An antibody Fv against the surface composition regulator of Enterobacterales

This site on the surface composition regulator of Enterobacterales posed a problem of mixed chemistry. Its helices displayed many phenylalanine and tyrosine rings, with aspartates and an arginine among them. A binder had to cover the nonpolar surfaces while leaving the charged and hydroxyl groups with either water or a suitable partner.

Target sequence: MVNFEKLIIQYGDQYTDFAASTIAFMESQQKAINADEVTKNMPKEKRQFFKERLVHYRHIYRPQQ

Starting Fv: VH: QVQLVQSGAEVKKPGSSVKVSCKASGYTFKDYKIHWVRQAPGQGLEWMGEINAVRGFTDYNQRFKGRVTITADESTSTAYMELSSLRSEDTAVYYCARGEPPPFQHLDIWGQGTLVTVSS VL: DIVMTQTPLSLSVTPGQPASISCRSSQSLELFLGFNQVHWYLQKPGQSPQLLIYETSKRYSGVPDRFSGSGSGTDFTLKISRVEAEDVGVYYCMQRSVFGATFGQGTKLEIK

Residues of the binder's heavy and light chains carry the prefixes H: and L:, and target residues carry none. Numbering is sequential along each chain and follows no antibody scheme. All structures and the effects of all mutations were inferred from computational predictions, not measured.

In the starting model, CDR-H3 lay against F18, S21, T22, F25, Y57 and Y61. CDR-H2 met the more polar region around D13, D17 and R53, and the light chain covered F4, Y11, Y15 and M26. Each trial was compared with the best design up to that point, called the reference.

Trial 1. The variant with F to W at position H:57 was predicted to bind about as well as the reference. The phenylalanine had rested on D13 and Q14, and the larger indole reached D17 and F49 as well. Elsewhere, L:F32 gained contact with F4 and T22, while the backbone of H:P101 lost its hydrogen bond to Y61. The gains and the loss may have offset each other, and the mutation was not kept.

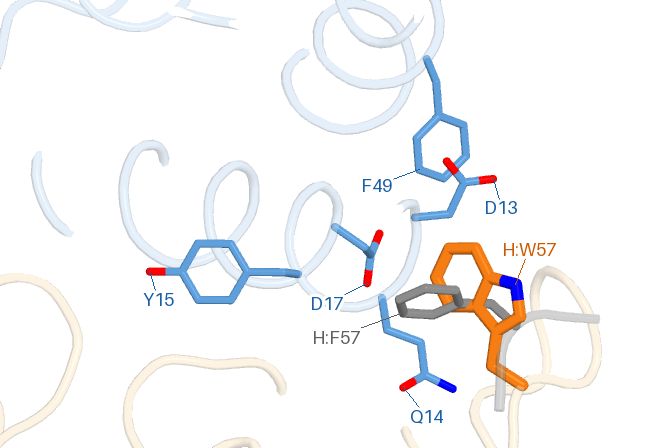
F to W at H:57, with the old side chain in gray, the new one in orange and target residues D13, Q14, Y15, D17 and F49 in blue. Each close-up shows one of several predicted models, with close polar atoms joined by dashes; a bond that most other predictions lack is treated as absent in the text.

Trial 2. With V to Q at position H:54, F to S at H:57 and F to Y at L:32, the Fv was expected to bind less tightly. In the reference, H:V54 lay against R53, H:F57 covered D13 and Q14, and L:F32 only grazed V2 and L7. The variant could not be placed reliably. Loss of nonpolar surface from CDR-H2 was a plausible cause, although the three effects could not be separated.

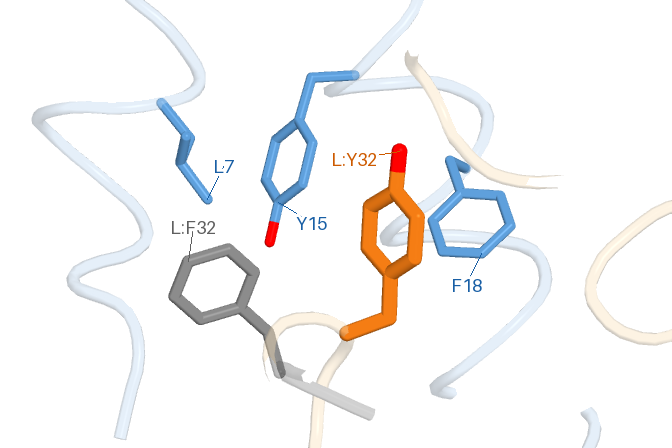
F to Y at L:32, shown with target residues L7, Y15 and F18.

Trial 3. For P to I at position H:102, F to Q at H:104 and F to Y at L:32, the computed verdict was impaired binding. H:P102 had fitted against F18 and S21, its backbone hydrogen-bonded to S21 and Y61, and H:F104 had met F25. The new contacts were uncertain. Proline restricts the backbone, so its replacement may have loosened the loop, while glutamine removed an aromatic partner for F25.

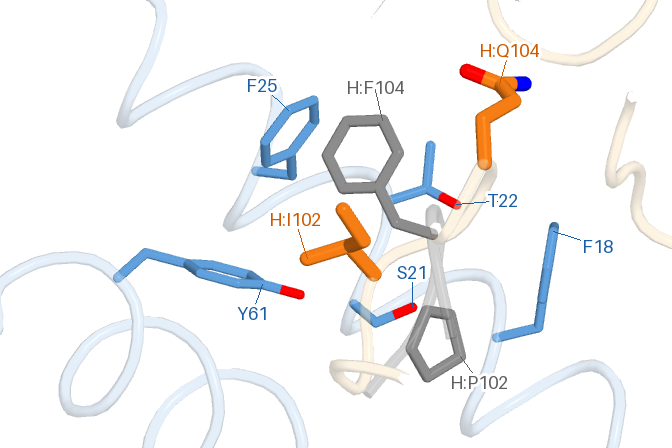
P to I at H:102 and F to Q at H:104, with target residues F18, S21, T22, F25 and Y61.

Trial 4. Combining R to F at position H:55, P to F at H:102 and P to M at H:103 gave a weaker predicted binder than the reference. The arginine had leaned on F49, and the two prolines had covered F18, S21, T22 and F25 along one helical face. No dependable structure emerged. Larger hydrophobic groups offered more surface in principle, but may not have fitted where the compact rings had been.

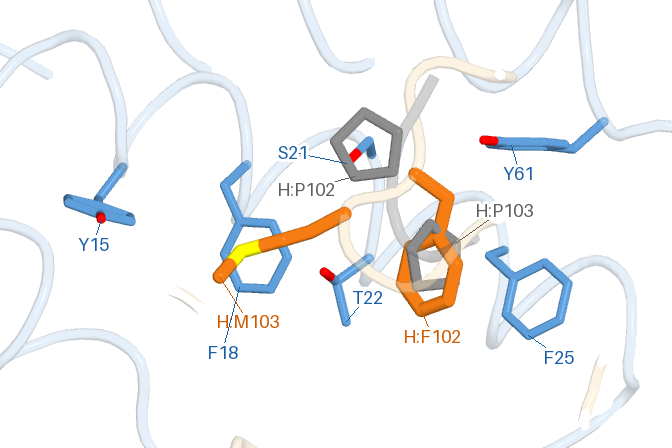
P to F at H:102 and P to M at H:103, with target residues including F18, S21, T22 and F25.

Trial 5. With L to F at position L:33, the binder was expected to hold the target about as tightly as before. The leucine had touched F4 and F18. The exchange preserved nonpolar character, but the ring could not be located with confidence, so contacts did not explain the result. The reference was unchanged.

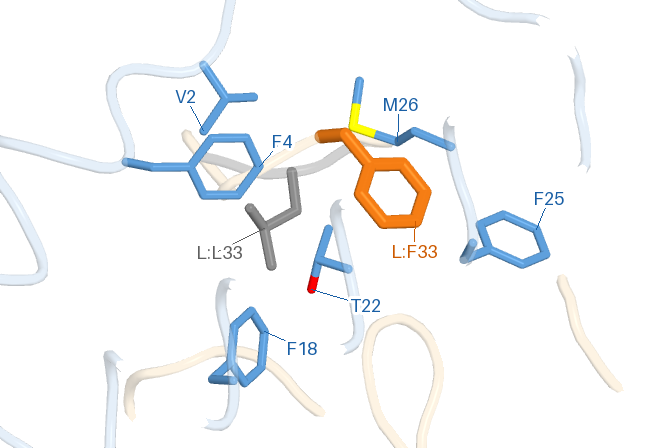
L to F at L:33, with target residues including F4, F18, T22 and M26.

Trial 6. The variant carrying D to N at position H:31, P to S at H:102 and F to Q at L:35 was judged an impaired binder in the prediction. H:D31 had contacted I60, H:P102 had engaged F18, S21 and Y61, and L:F35 had lain across F25, M26 and K31. The new arrangement was unresolved. Serine and glutamine were probably poor substitutes for rings facing such hydrophobic surfaces, though neither was tested alone.

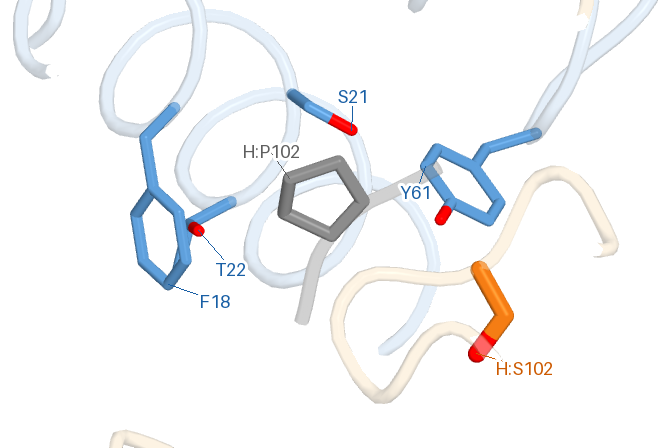
P to S at H:102, overlaid on the earlier design's pose, with target residues F18, S21, T22 and Y61.

Trial 7. Mutating E to V at position L:30 and K to N at L:58 produced a stronger predicted binder. Neither position made a persistent contact with the target, before or after. Elsewhere, L:F99 gained contact with Y15 and L:F35 lost contact with K31. Removing the two charges may have acted indirectly on the light-chain loops, but the contacts gave no clear explanation. This variant became the reference.

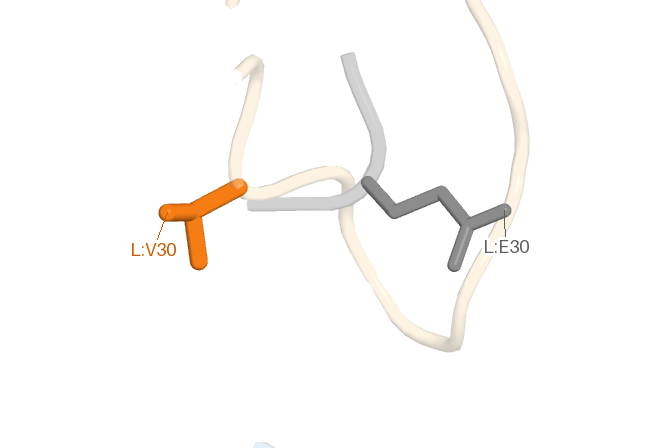
E to V at L:30, with no target residue near enough to be drawn.

Trial 8. With N to I at position H:52, E to L at H:100 and P to L at H:101, binding was expected to be far weaker. H:N52 had formed a hydrogen bond to D17, H:E100 had lacked a steady partner, and H:P101 had rested on Y57 with its backbone bonded to Y61. The variant had no trustworthy binding geometry. An isoleucine side chain cannot donate a hydrogen bond and may have left the D17 carboxylate unsatisfied, although the CDR-H3 mutations could also have contributed.

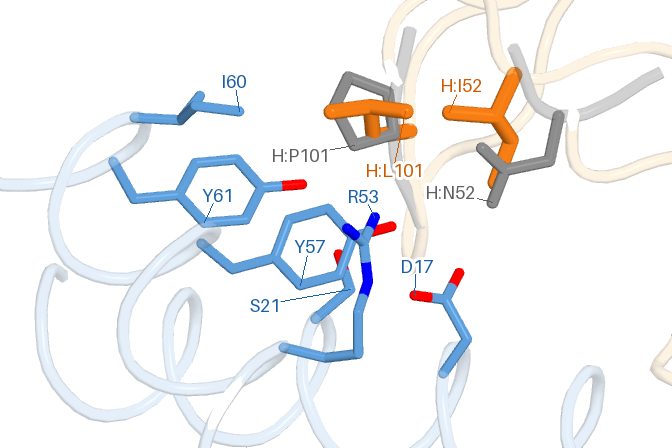
P to L at H:101 and N to I at H:52, with target residues including D17, Y57, I60 and Y61.

Trial 9. L to F at position L:33 was tried again on the current reference, and the computed verdict was roughly equivalent binding. Here the leucine touched V2, F4 and M26. Phenylalanine kept F4 and M26, gave up V2, and reached M1, T22 and I33. The wider reach brought no evident advantage, suggesting that either nonpolar side chain sufficed. Leucine was retained.

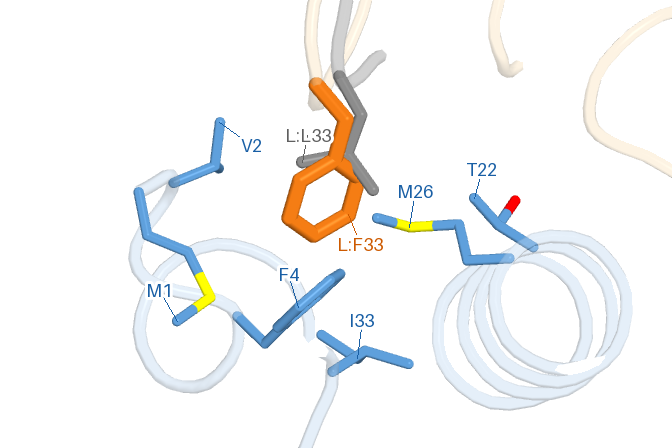
L to F at L:33, with target residues M1, V2, F4, T22, M26 and I33.

Trial 10. The variant with N to K at position H:52, F to W at H:57 and P to L at H:101 was predicted to bind more strongly than the reference. Lysine replaced the neutral hydrogen bond to D17 with a salt bridge and also hydrogen-bonded to Y57, although it lay near the like charge of R53. Tryptophan added D17 and F49 to the contacts with D13 and Q14. Leucine gave up the backbone bond to Y61 but spanned Y57 and I60. Elsewhere, H:D31 left I60, H:V54 left R53, and H:R55 lost a salt bridge to D13 and approached R53. Tryptophan alone had been neutral in trial 1, and the same leucine had appeared in trial 8, so the lysine was an attractive explanation, but no variant isolated it. All three mutations were carried forward.

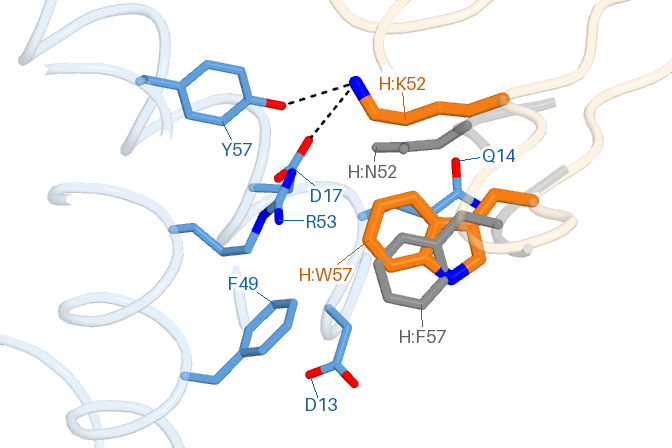
F to W at H:57 and N to K at H:52, with target residues D13, Q14, D17, F49, R53 and Y57.

Trial 11. With P to W at position H:103, the Fv was expected to bind far less tightly. The proline had sat against T22 and F25, and no reliable placement was found for the tryptophan variant. Here the loss could be assigned to a single mutation. The indole was probably too large for this close approach to the helix, or the loop needed proline to hold its shape.

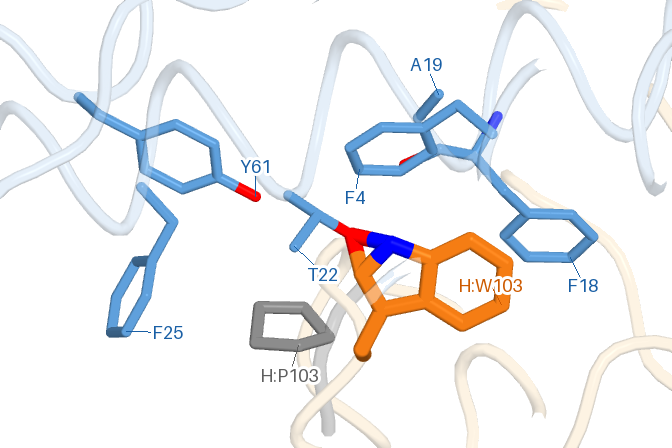
P to W at H:103, with target residues including F18, A19, T22 and F25.

Trial 12. For W to L at position H:57, P to Y at H:102 and F to I at L:32, the prediction was severely impaired binding. H:W57 had covered D13, Q14, D17 and F49, and H:P102 had held its place at F18, S21 and Y61. L:F32, marginal at the start, lay among V2, F4, Y15, F18 and T22 in this reference. The variant's contacts could not be established, but disturbing three well-engaged positions together probably accounted for the large loss.

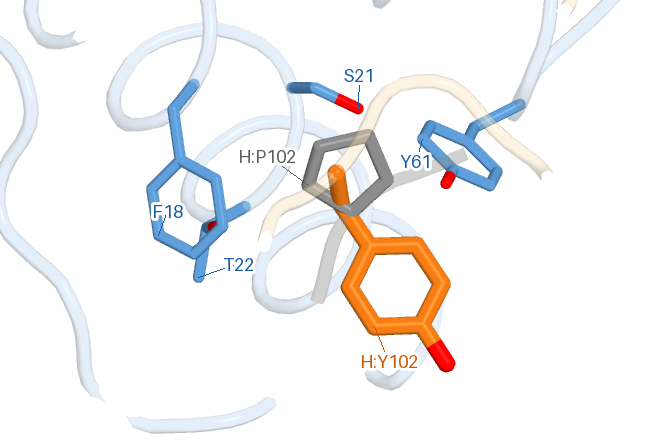
P to Y at H:102, overlaid on the earlier design's pose, with target residues F18, S21, T22 and Y61.

Trial 13. Together, R to Q at position H:55, P to L at H:103 and F to V at L:32 made a much weaker predicted binder. H:R55 had touched F49 close to the positive charge of R53, so glutamine might have relieved some repulsion. Any such benefit was apparently outweighed by losing the proline at T22 and F25, shrinking L:32 within its aromatic surroundings, or both. No credible model of the complex was available to distinguish these causes.

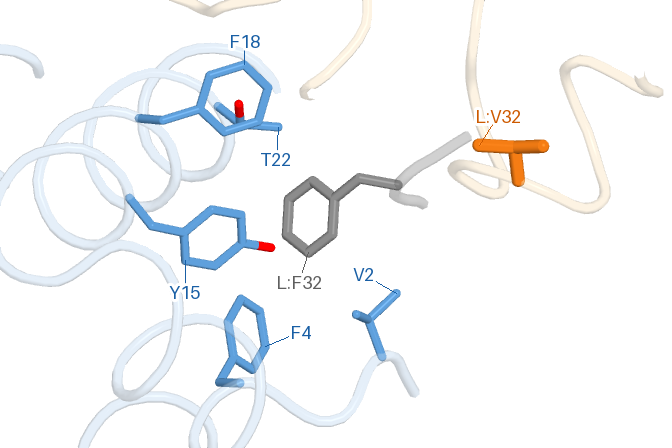
F to V at L:32, overlaid on the earlier design's pose, with target residues V2, F4, Y15, F18 and T22.

Trial 14. With V to Y at position H:54, the Fv was expected to bind more tightly. The valine no longer made steady contact with the target, whereas tyrosine reached both F49 and R53. An aromatic ring suits such a pair, since it can lie against another ring or the flat guanidinium group of arginine. H:R55 also moved away from R53 and recovered its salt bridge with D13, so the gain probably reflected both packing and better charge pairing. The tyrosine entered the reference.

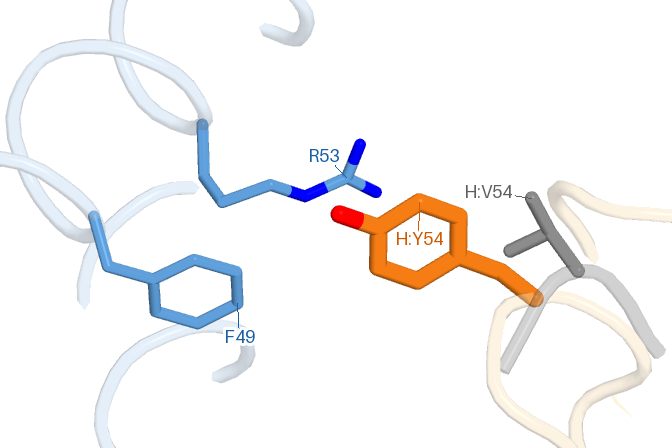
V to Y at H:54, with target residues F49 and R53.

Trial 15. For W to F at position H:57, V to E at L:30 and V to I at L:98, the computed verdict was an impaired binder. The first two mutations restored starting residues. Phenylalanine kept D13 and Q14 but lost D17 and F49, and L:30 still had no steady partner. Isoleucine added L7 to the valine's contacts with Y15 and F18, while H:L101 lost a contact with Y61. Reduced heavy-chain packing was a possible cause, as was an indirect effect of the glutamate. The reference stood.

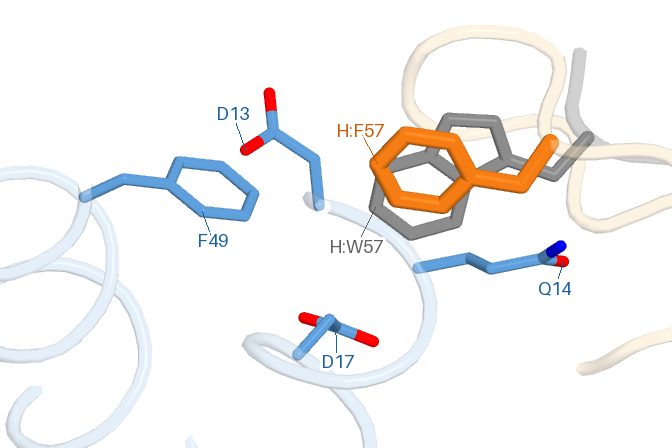
W to F at H:57, with target residues D13, Q14, D17 and F49.

The best design was that of trial 14. It carried N to K at H:52, V to Y at H:54, F to W at H:57, P to L at H:101, E to V at L:30 and K to N at L:58. It was predicted to bind far better than the starting Fv, and its interface was modelled with moderate confidence.

Final Fv: VH: QVQLVQSGAEVKKPGSSVKVSCKASGYTFKDYKIHWVRQAPGQGLEWMGEIKAYRGWTDYNQRFKGRVTITADESTSTAYMELSSLRSEDTAVYYCARGELPPFQHLDIWGQGTLVTVSS VL: DIVMTQTPLSLSVTPGQPASISCRSSQSLVLFLGFNQVHWYLQKPGQSPQLLIYETSNRYSGVPDRFSGSGSGTDFTLKISRVEAEDVGVYYCMQRSVFGATFGQGTKLEIK

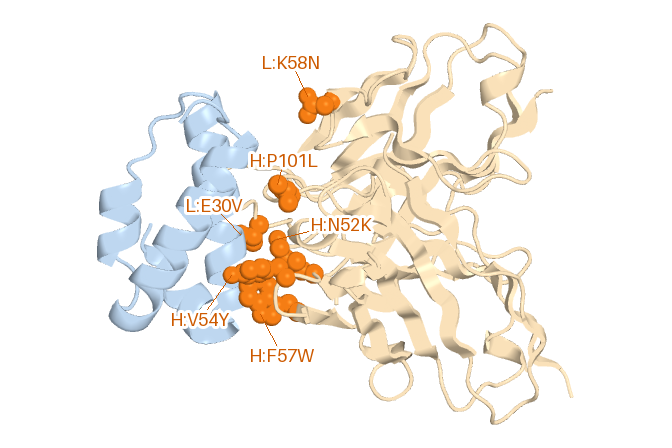
The final complex, with the target in pale blue, the binder in pale orange and the side chains that differ from the start as orange spheres.

Against the helical face from F18 to F25, the predictions favored compact prolines at H:102 and H:103, flanked by leucine at H:101 and phenylalanine at H:104. Nonpolar light-chain residues extended this cover to F4, Y11, Y15 and M26, with phenylalanines at L:32, L:35 and L:99, valine at L:98, and either leucine or phenylalanine at L:33. In the polar region, the favored design paired H:K52 with D17 and H:R55 with D13, and set aromatic rings at H:54 and H:57 against F49. It also had neutral residues at L:30 and L:58, for reasons the contacts did not reveal.

The predictions argued against replacing either central proline, since every variant that did so fared worse. They also disfavored combinations that traded interface rings for smaller or polar side chains, or put a nonpolar residue at H:52 opposite D17. The clearest evidence, from single mutations, was for tyrosine at H:54 and against tryptophan at H:103. The other preferences rested largely on grouped mutations and modelled contacts.